# Substitutions in a minibinder against a universal stress protein

Target, universal stress protein: MYEDILVPTDGSRGTMQAIEHALELAGANSTVHVLSVVDQRIYLAAGGDQQDAVIQSLRDDAIDAVEKCADECEGACDTTTAIREGVPHRVILEYADEHDIDVVVMGTHGRTGRDKLASLGSVTERVVENAHRPVLVVHIDE

Starting binder, 79 residues: QEPNNLILYDNEDGVTGVLPLNATDKQVRRMFEIMRAIFKGDRDRWENLLLQAREYERDPAYRDIARRLAALVREALAQ

The site centred on the target's Val135–His139 strand, flanked by the His21–Leu25 helix on one side and the Arg114–Asn130 region on the other. The binder's second strand paired with this strand, and its first helix lay alongside. All structures and rankings were computed, and none has experimental support. Each round introduced binder substitutions into the parent, the best design so far.

## The paired strand and first helix

In round 1, Val15→Glu ranked worse. Valine in the second strand had packed against target His21, Leu136 and Val138. Glutamate hydrogen-bonded to His21 but lost Leu136, suggesting that a charge suited this largely nonpolar patch poorly.

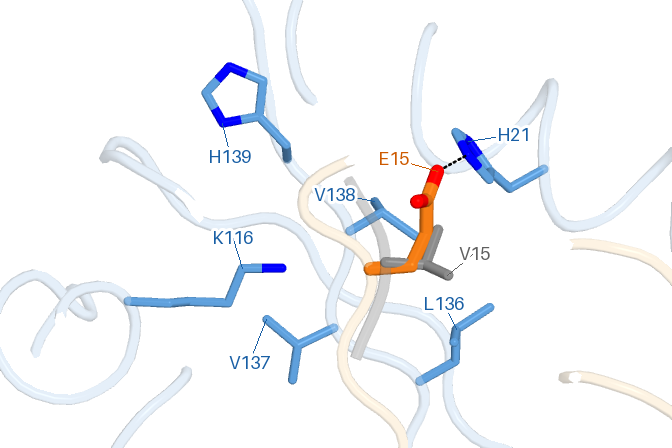
Val15→Glu near His21, Leu136 and Val138, with the old side chain gray, the new one orange and target residues blue. Throughout, dashed lines are the polar contacts of just the one model drawn; some don't hold up in repeat predictions, and the text doesn't count them.

Ile34→Val came out behind in round 2. Isoleucine in the first helix had reached target Leu25, Val103 and Leu136. The shorter valine touched Tyr2 but gave up Val103, a possible cost in this parent.

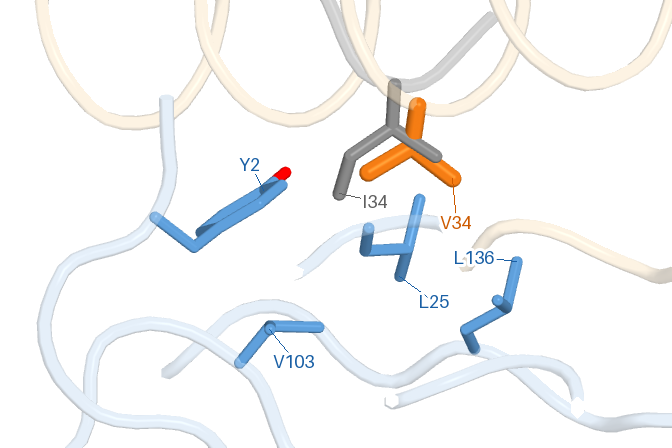
Ile34→Val with target Tyr2, Leu25, Val103 and Leu136.

Round 3, Asn5→Ala/Val15→Ala/Gln27→Met/Met31→Arg, ranked far worse, with no reliable placement of the binder. In the parent, Asn5 hydrogen-bonded to the target's Val128 backbone, while Gln27 and Met31 rested on target Pro134. Disturbing these along with the Val15 patch may have removed too much support.

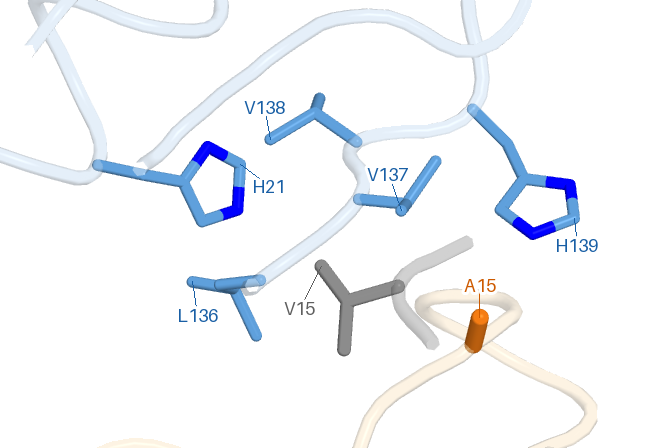
Val15→Ala, overlaid on the parent's pose, near target His21, Leu136 and Val138.

Thr16→Gly/Gly17→Ala/Lys26→Gln/Arg30→Ala fell behind in round 4. Backbone pairing with target Val137 survived, but Thr16's hydrogen bond to target His139 disappeared, as did the salt bridges from Lys26 and Arg30 to target Asp102 and Glu3. Glycine's flexibility may also have loosened the strand.

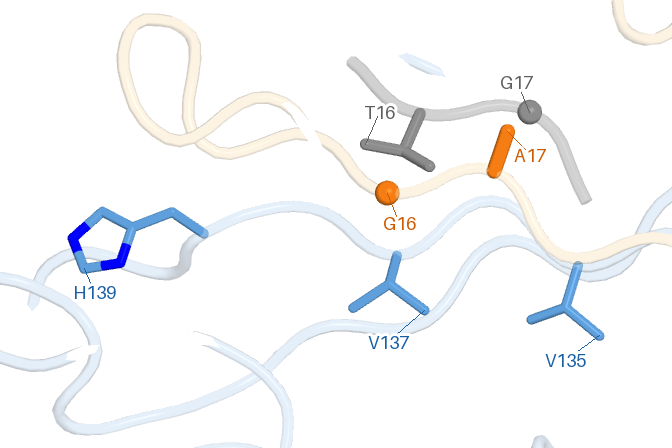
Thr16→Gly/Gly17→Ala beside target Val135, Val137 and His139.

Round 5 combined Thr16→Val/Pro20→Trp/Gln27→Val/Arg30→His and ranked far worse. The binding mode became uncertain. Pro20 had fitted against the target's His132–Pro134 loop, where tryptophan may have been too bulky, although the polar groups of Thr16 and Arg30 were changed too.

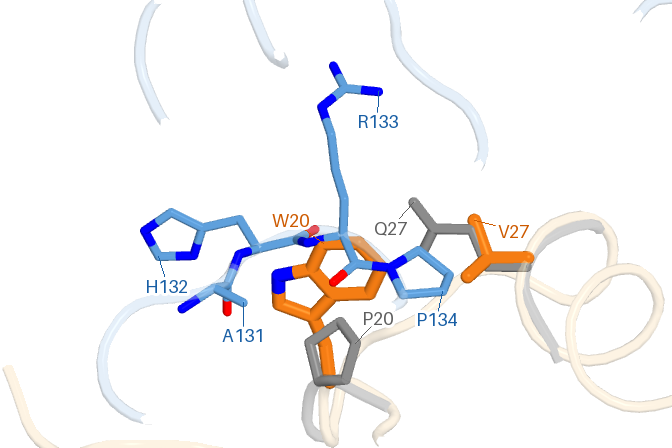
Pro20→Trp/Gln27→Val, overlaid on the parent's pose, at target Ala131–Pro134.

Val18→Leu/Lys26→Arg/Ile34→Lys finished far behind in round 6, without a dependable complex. Val18 had paired with target Val135 and packed on Val128. Leucine favors strands less than valine does, and lysine at 34 would bring charge to a hydrophobic patch; either could have contributed.

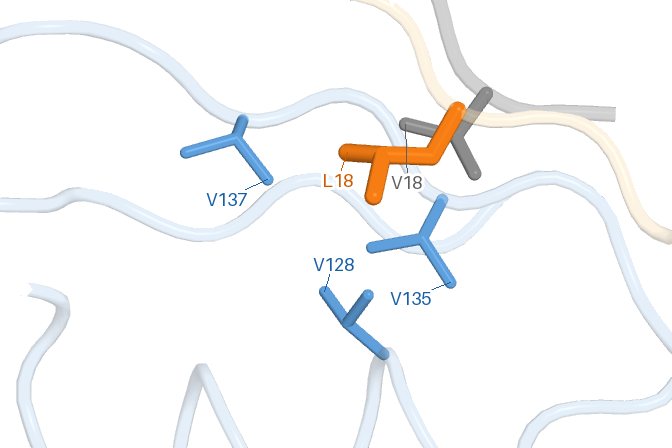
Val18→Leu with target Val128, Val135 and Val137.

In round 7, Pro3→Lys/Pro20→Leu/Gln27→Leu ranked far worse and could not be positioned convincingly. Pro3 had only grazed target Glu129, so the changes facing the target's Pro134 loop seemed the likelier cause.

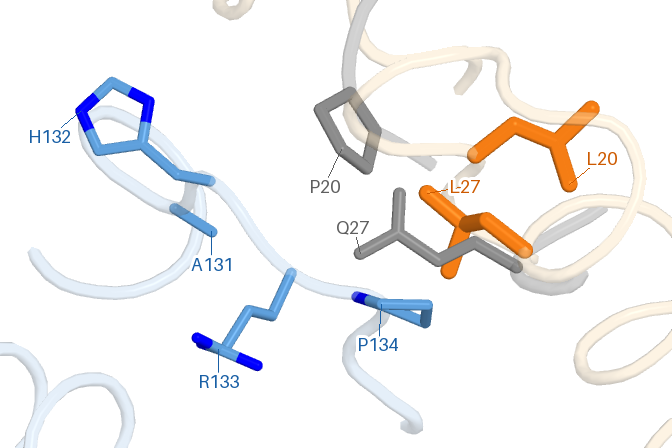
Pro20→Leu/Gln27→Leu, overlaid on the parent's pose, at target Ala131–Pro134.

## The N-terminus, strands and first helix

Glu2→Phe ranked better in round 8 and became the parent. Glutamate in the N-terminal loop had made no lasting contact. Phenylalanine settled against target Leu117, Leu120, Glu125, Val128 and Glu129, probably burying nonpolar surface while removing a negative charge near the target's glutamates.

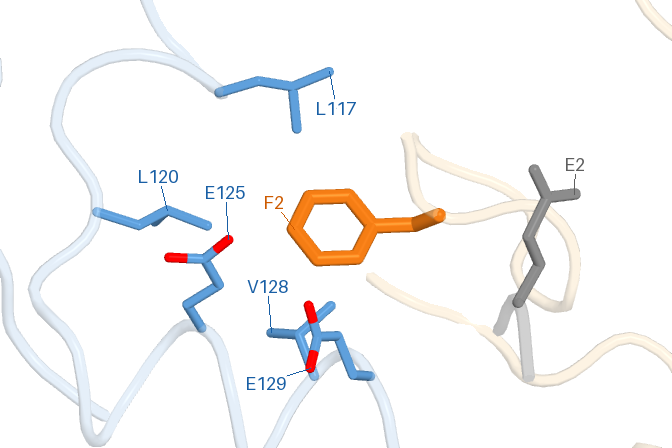
Glu2→Phe, with the old binder overlaid on the new pose, among target Leu117, Leu120, Glu125, Val128 and Glu129.

Round 9, Ile34→Met, came out behind. Methionine met the same target residues, Leu25, Val103 and Leu136, so the contacts did not explain the drop.

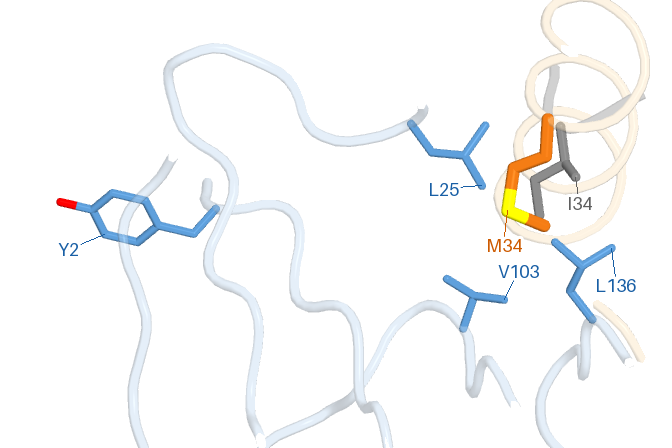
Ile34→Met with target Leu25, Val103 and Leu136.

Asn5→Lys/Thr16→Asp/Ile34→Val ranked far better in round 10 and was carried forward. Lys5, in the first strand, kept the hydrogen bond to the target's Val128 backbone and added one to that of Ala131. Asp16 remained paired with target Val137 and traded the His139 bond for one to the Gly113 backbone, also packing on Thr112 and Leu117. Val34 again lacked target Val103. Since valine alone had ranked worse earlier, the gain plausibly arose at 5 or 16, whose side chains complemented exposed backbone groups.

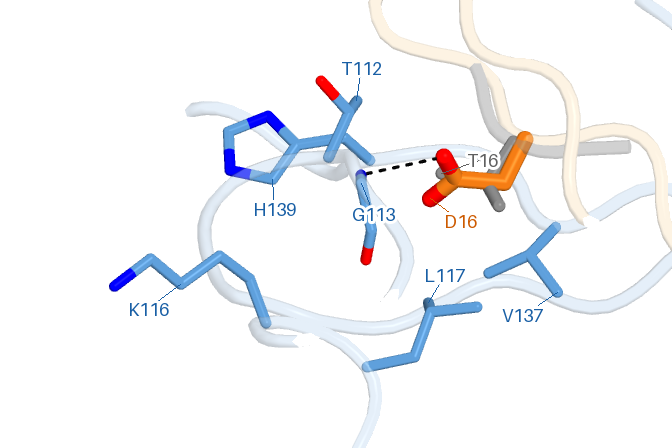
Thr16→Asp near target Thr112, Gly113, Leu117, Val137 and His139.

With Gly17→Phe/Glu33→His/Ala37→Thr/Glu75→Arg, round 11 came out ahead and supplied the next parent. Phe17 in the paired strand packed on target Leu136, and Thr37 in the first helix on Glu24 and Leu25, surfaces that the smaller residues had only brushed. Positions 33 and 75 made no sustained contact before or after. Fuller packing was a plausible but unisolated cause.

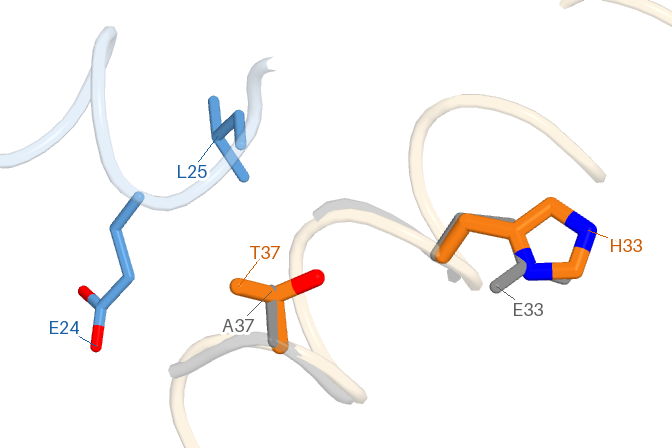
Ala37→Thr/Glu33→His shown with target Glu24 and Leu25.

Round 12, Pro3→Gln/Pro20→Leu/Ile38→Phe/Lys40→Leu, ranked far worse. Leu20 kept target His132 but lost Arg133, and the salt bridge from Lys40 to target Glu24 vanished. Phe38 added target Leu25 to its contacts with His21 and Leu136, apparently without compensating.

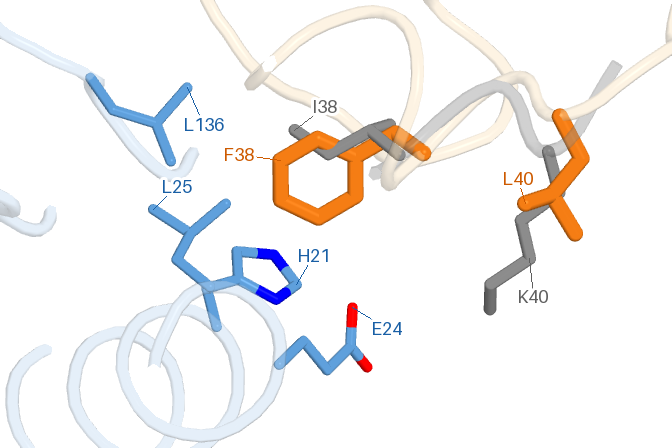
Ile38→Phe/Lys40→Leu near target His21, Glu24, Leu25 and Leu136.

Asp16→Phe/Phe17→Leu/Val34→Ile fell behind in round 13. Phe16 packed on target Lys116 and Leu117 but could not reproduce the hydrogen bonds that aspartate made in this parent to Gly113 and His139, a possible explanation. Leu17 retained target Leu136, while Ile34 exchanged it for Val103.

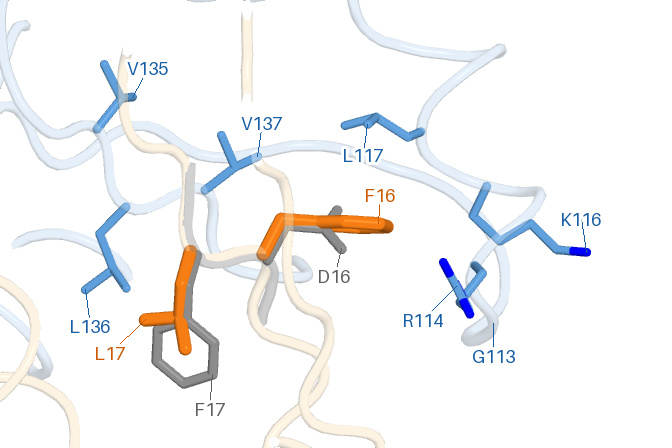
Asp16→Phe/Phe17→Leu near target Gly113, Lys116, Leu117 and Leu136.

In round 14, Pro20→Gln/Gln27→Leu/Val34→Ile/Thr37→Tyr ranked far worse. The binder shifted, and Gln20 no longer packed on target His132 and Arg133. Leu27 lost glutamine's hydrogen bond to the target's His132 backbone, while Ile34 and Tyr37 reached toward the target's N-terminus. These new contacts apparently did not offset the disturbed fit at the loop.

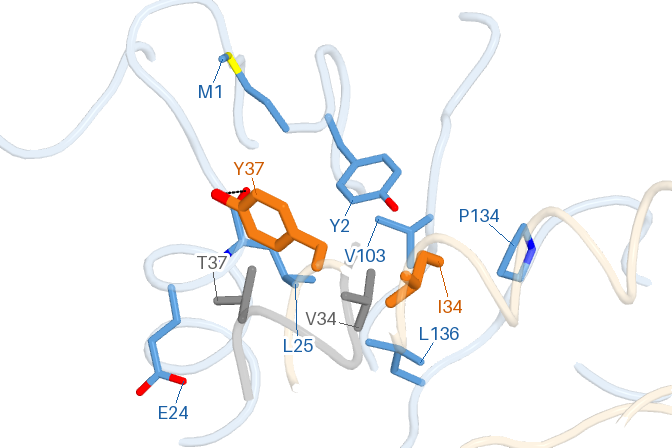
Val34→Ile/Thr37→Tyr near target Met1, Tyr2, Leu25, Val103 and Leu136.

## The interface margins

Tyr62→Asn ranked about level in round 15 and was not retained. Tyrosine in the third helix had packed on and hydrogen-bonded to target Arg114. Asparagine did neither, suggesting that this contact was dispensable.

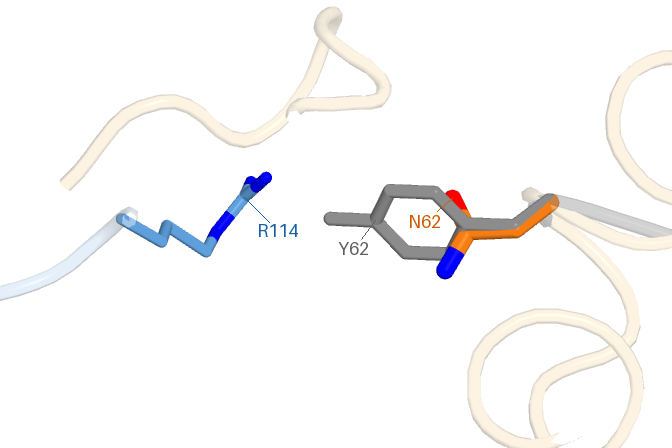
Tyr62→Asn with target Arg114.

Round 16, Phe2→Leu/Asp16→Ser/Lys26→Glu/Arg30→Ile, left the ranking essentially unchanged, and the parent stayed. Leu2 covered much of phenylalanine's patch, and Ser16 kept the bonds to target Val137 and His139 but not Gly113. Ile30 replaced salt bridges to target Glu3 and Asp102 with packing on Tyr2, Asp102 and Pro134. Position 26 was out of contact either way. Similar chemistry at 2 and 16 may have sufficed.

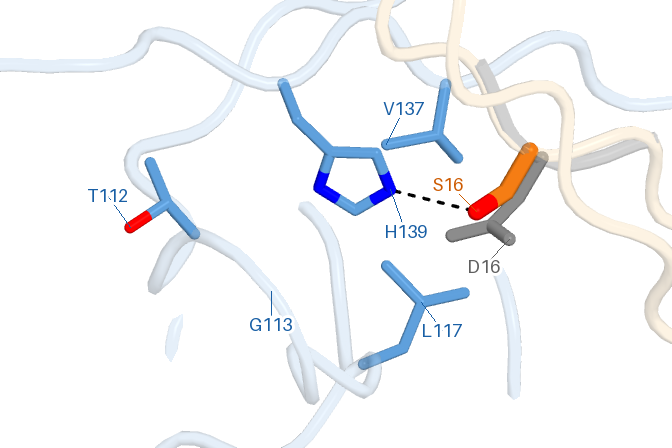
Asp16→Ser near target Thr112, Gly113, Leu117, Val137 and His139.

Gly14→Arg came out about even in round 17 and was not adopted. Arginine kept the backbone pairing with target His139 and added a salt bridge to Asp141. Such pairs often contribute little when exposed to water, which may have applied here.

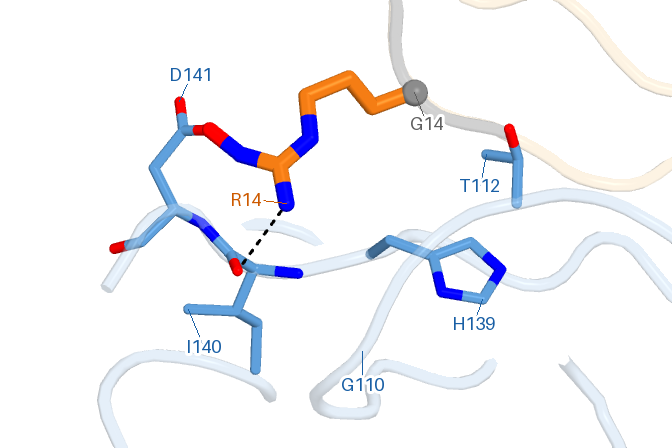
Gly14→Arg near target His139, Ile140 and Asp141.

## What the predictions favor at this site

The best design came from round 11 and combined the substitutions of rounds 8, 10 and 11. It ranked far better than the start, with a confidently predicted interface.

Its sequence: QFPNKLILYDNEDGVDFVLPLNATDKQVRRMFHVMRTIFKGDRDRWENLLLQAREYERDPAYRDIARRLAALVRRALAQ

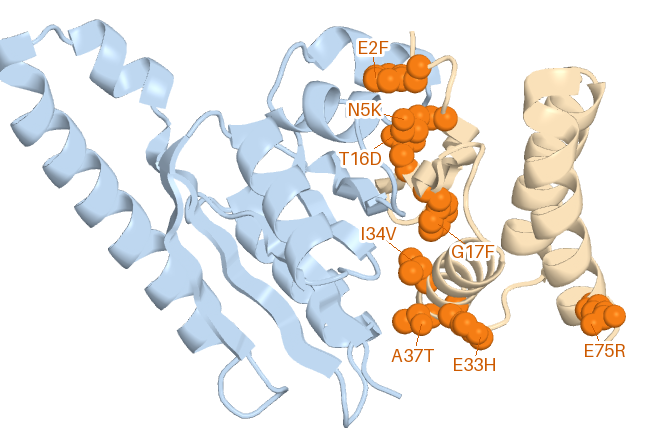
The whole final complex, with the target pale blue, the binder pale orange and side chains differing from the start as orange spheres.

The predictions favored a binder strand paired through positions 14, 16 and 18 with target His139, Val137 and Val135. Nonpolar Val15, Phe17 and Val18 covered the surface around this pairing, while position 16 suited a small hydrogen-bonding side chain such as aspartate or serine. A hydrophobic residue at 2 was favored against target Leu117 and Val128, and Lys5 bonded to the nearby target backbone. In the first helix, Val34, Thr37 and Ile38 covered the target's Leu25 and Leu136 patch, with Lys40 meeting Glu24. Branched aliphatic residues suited 34, though the choice between valine and isoleucine remained unresolved.

The predictions argued against glutamate at 15, methionine at 34 and, less directly, lysine at 34 or glycine or phenylalanine at 16. Every variant replacing Pro20 or Gln27 ranked far worse, so keeping both against the target's His132–Pro134 loop was the safer choice, although neither was changed alone.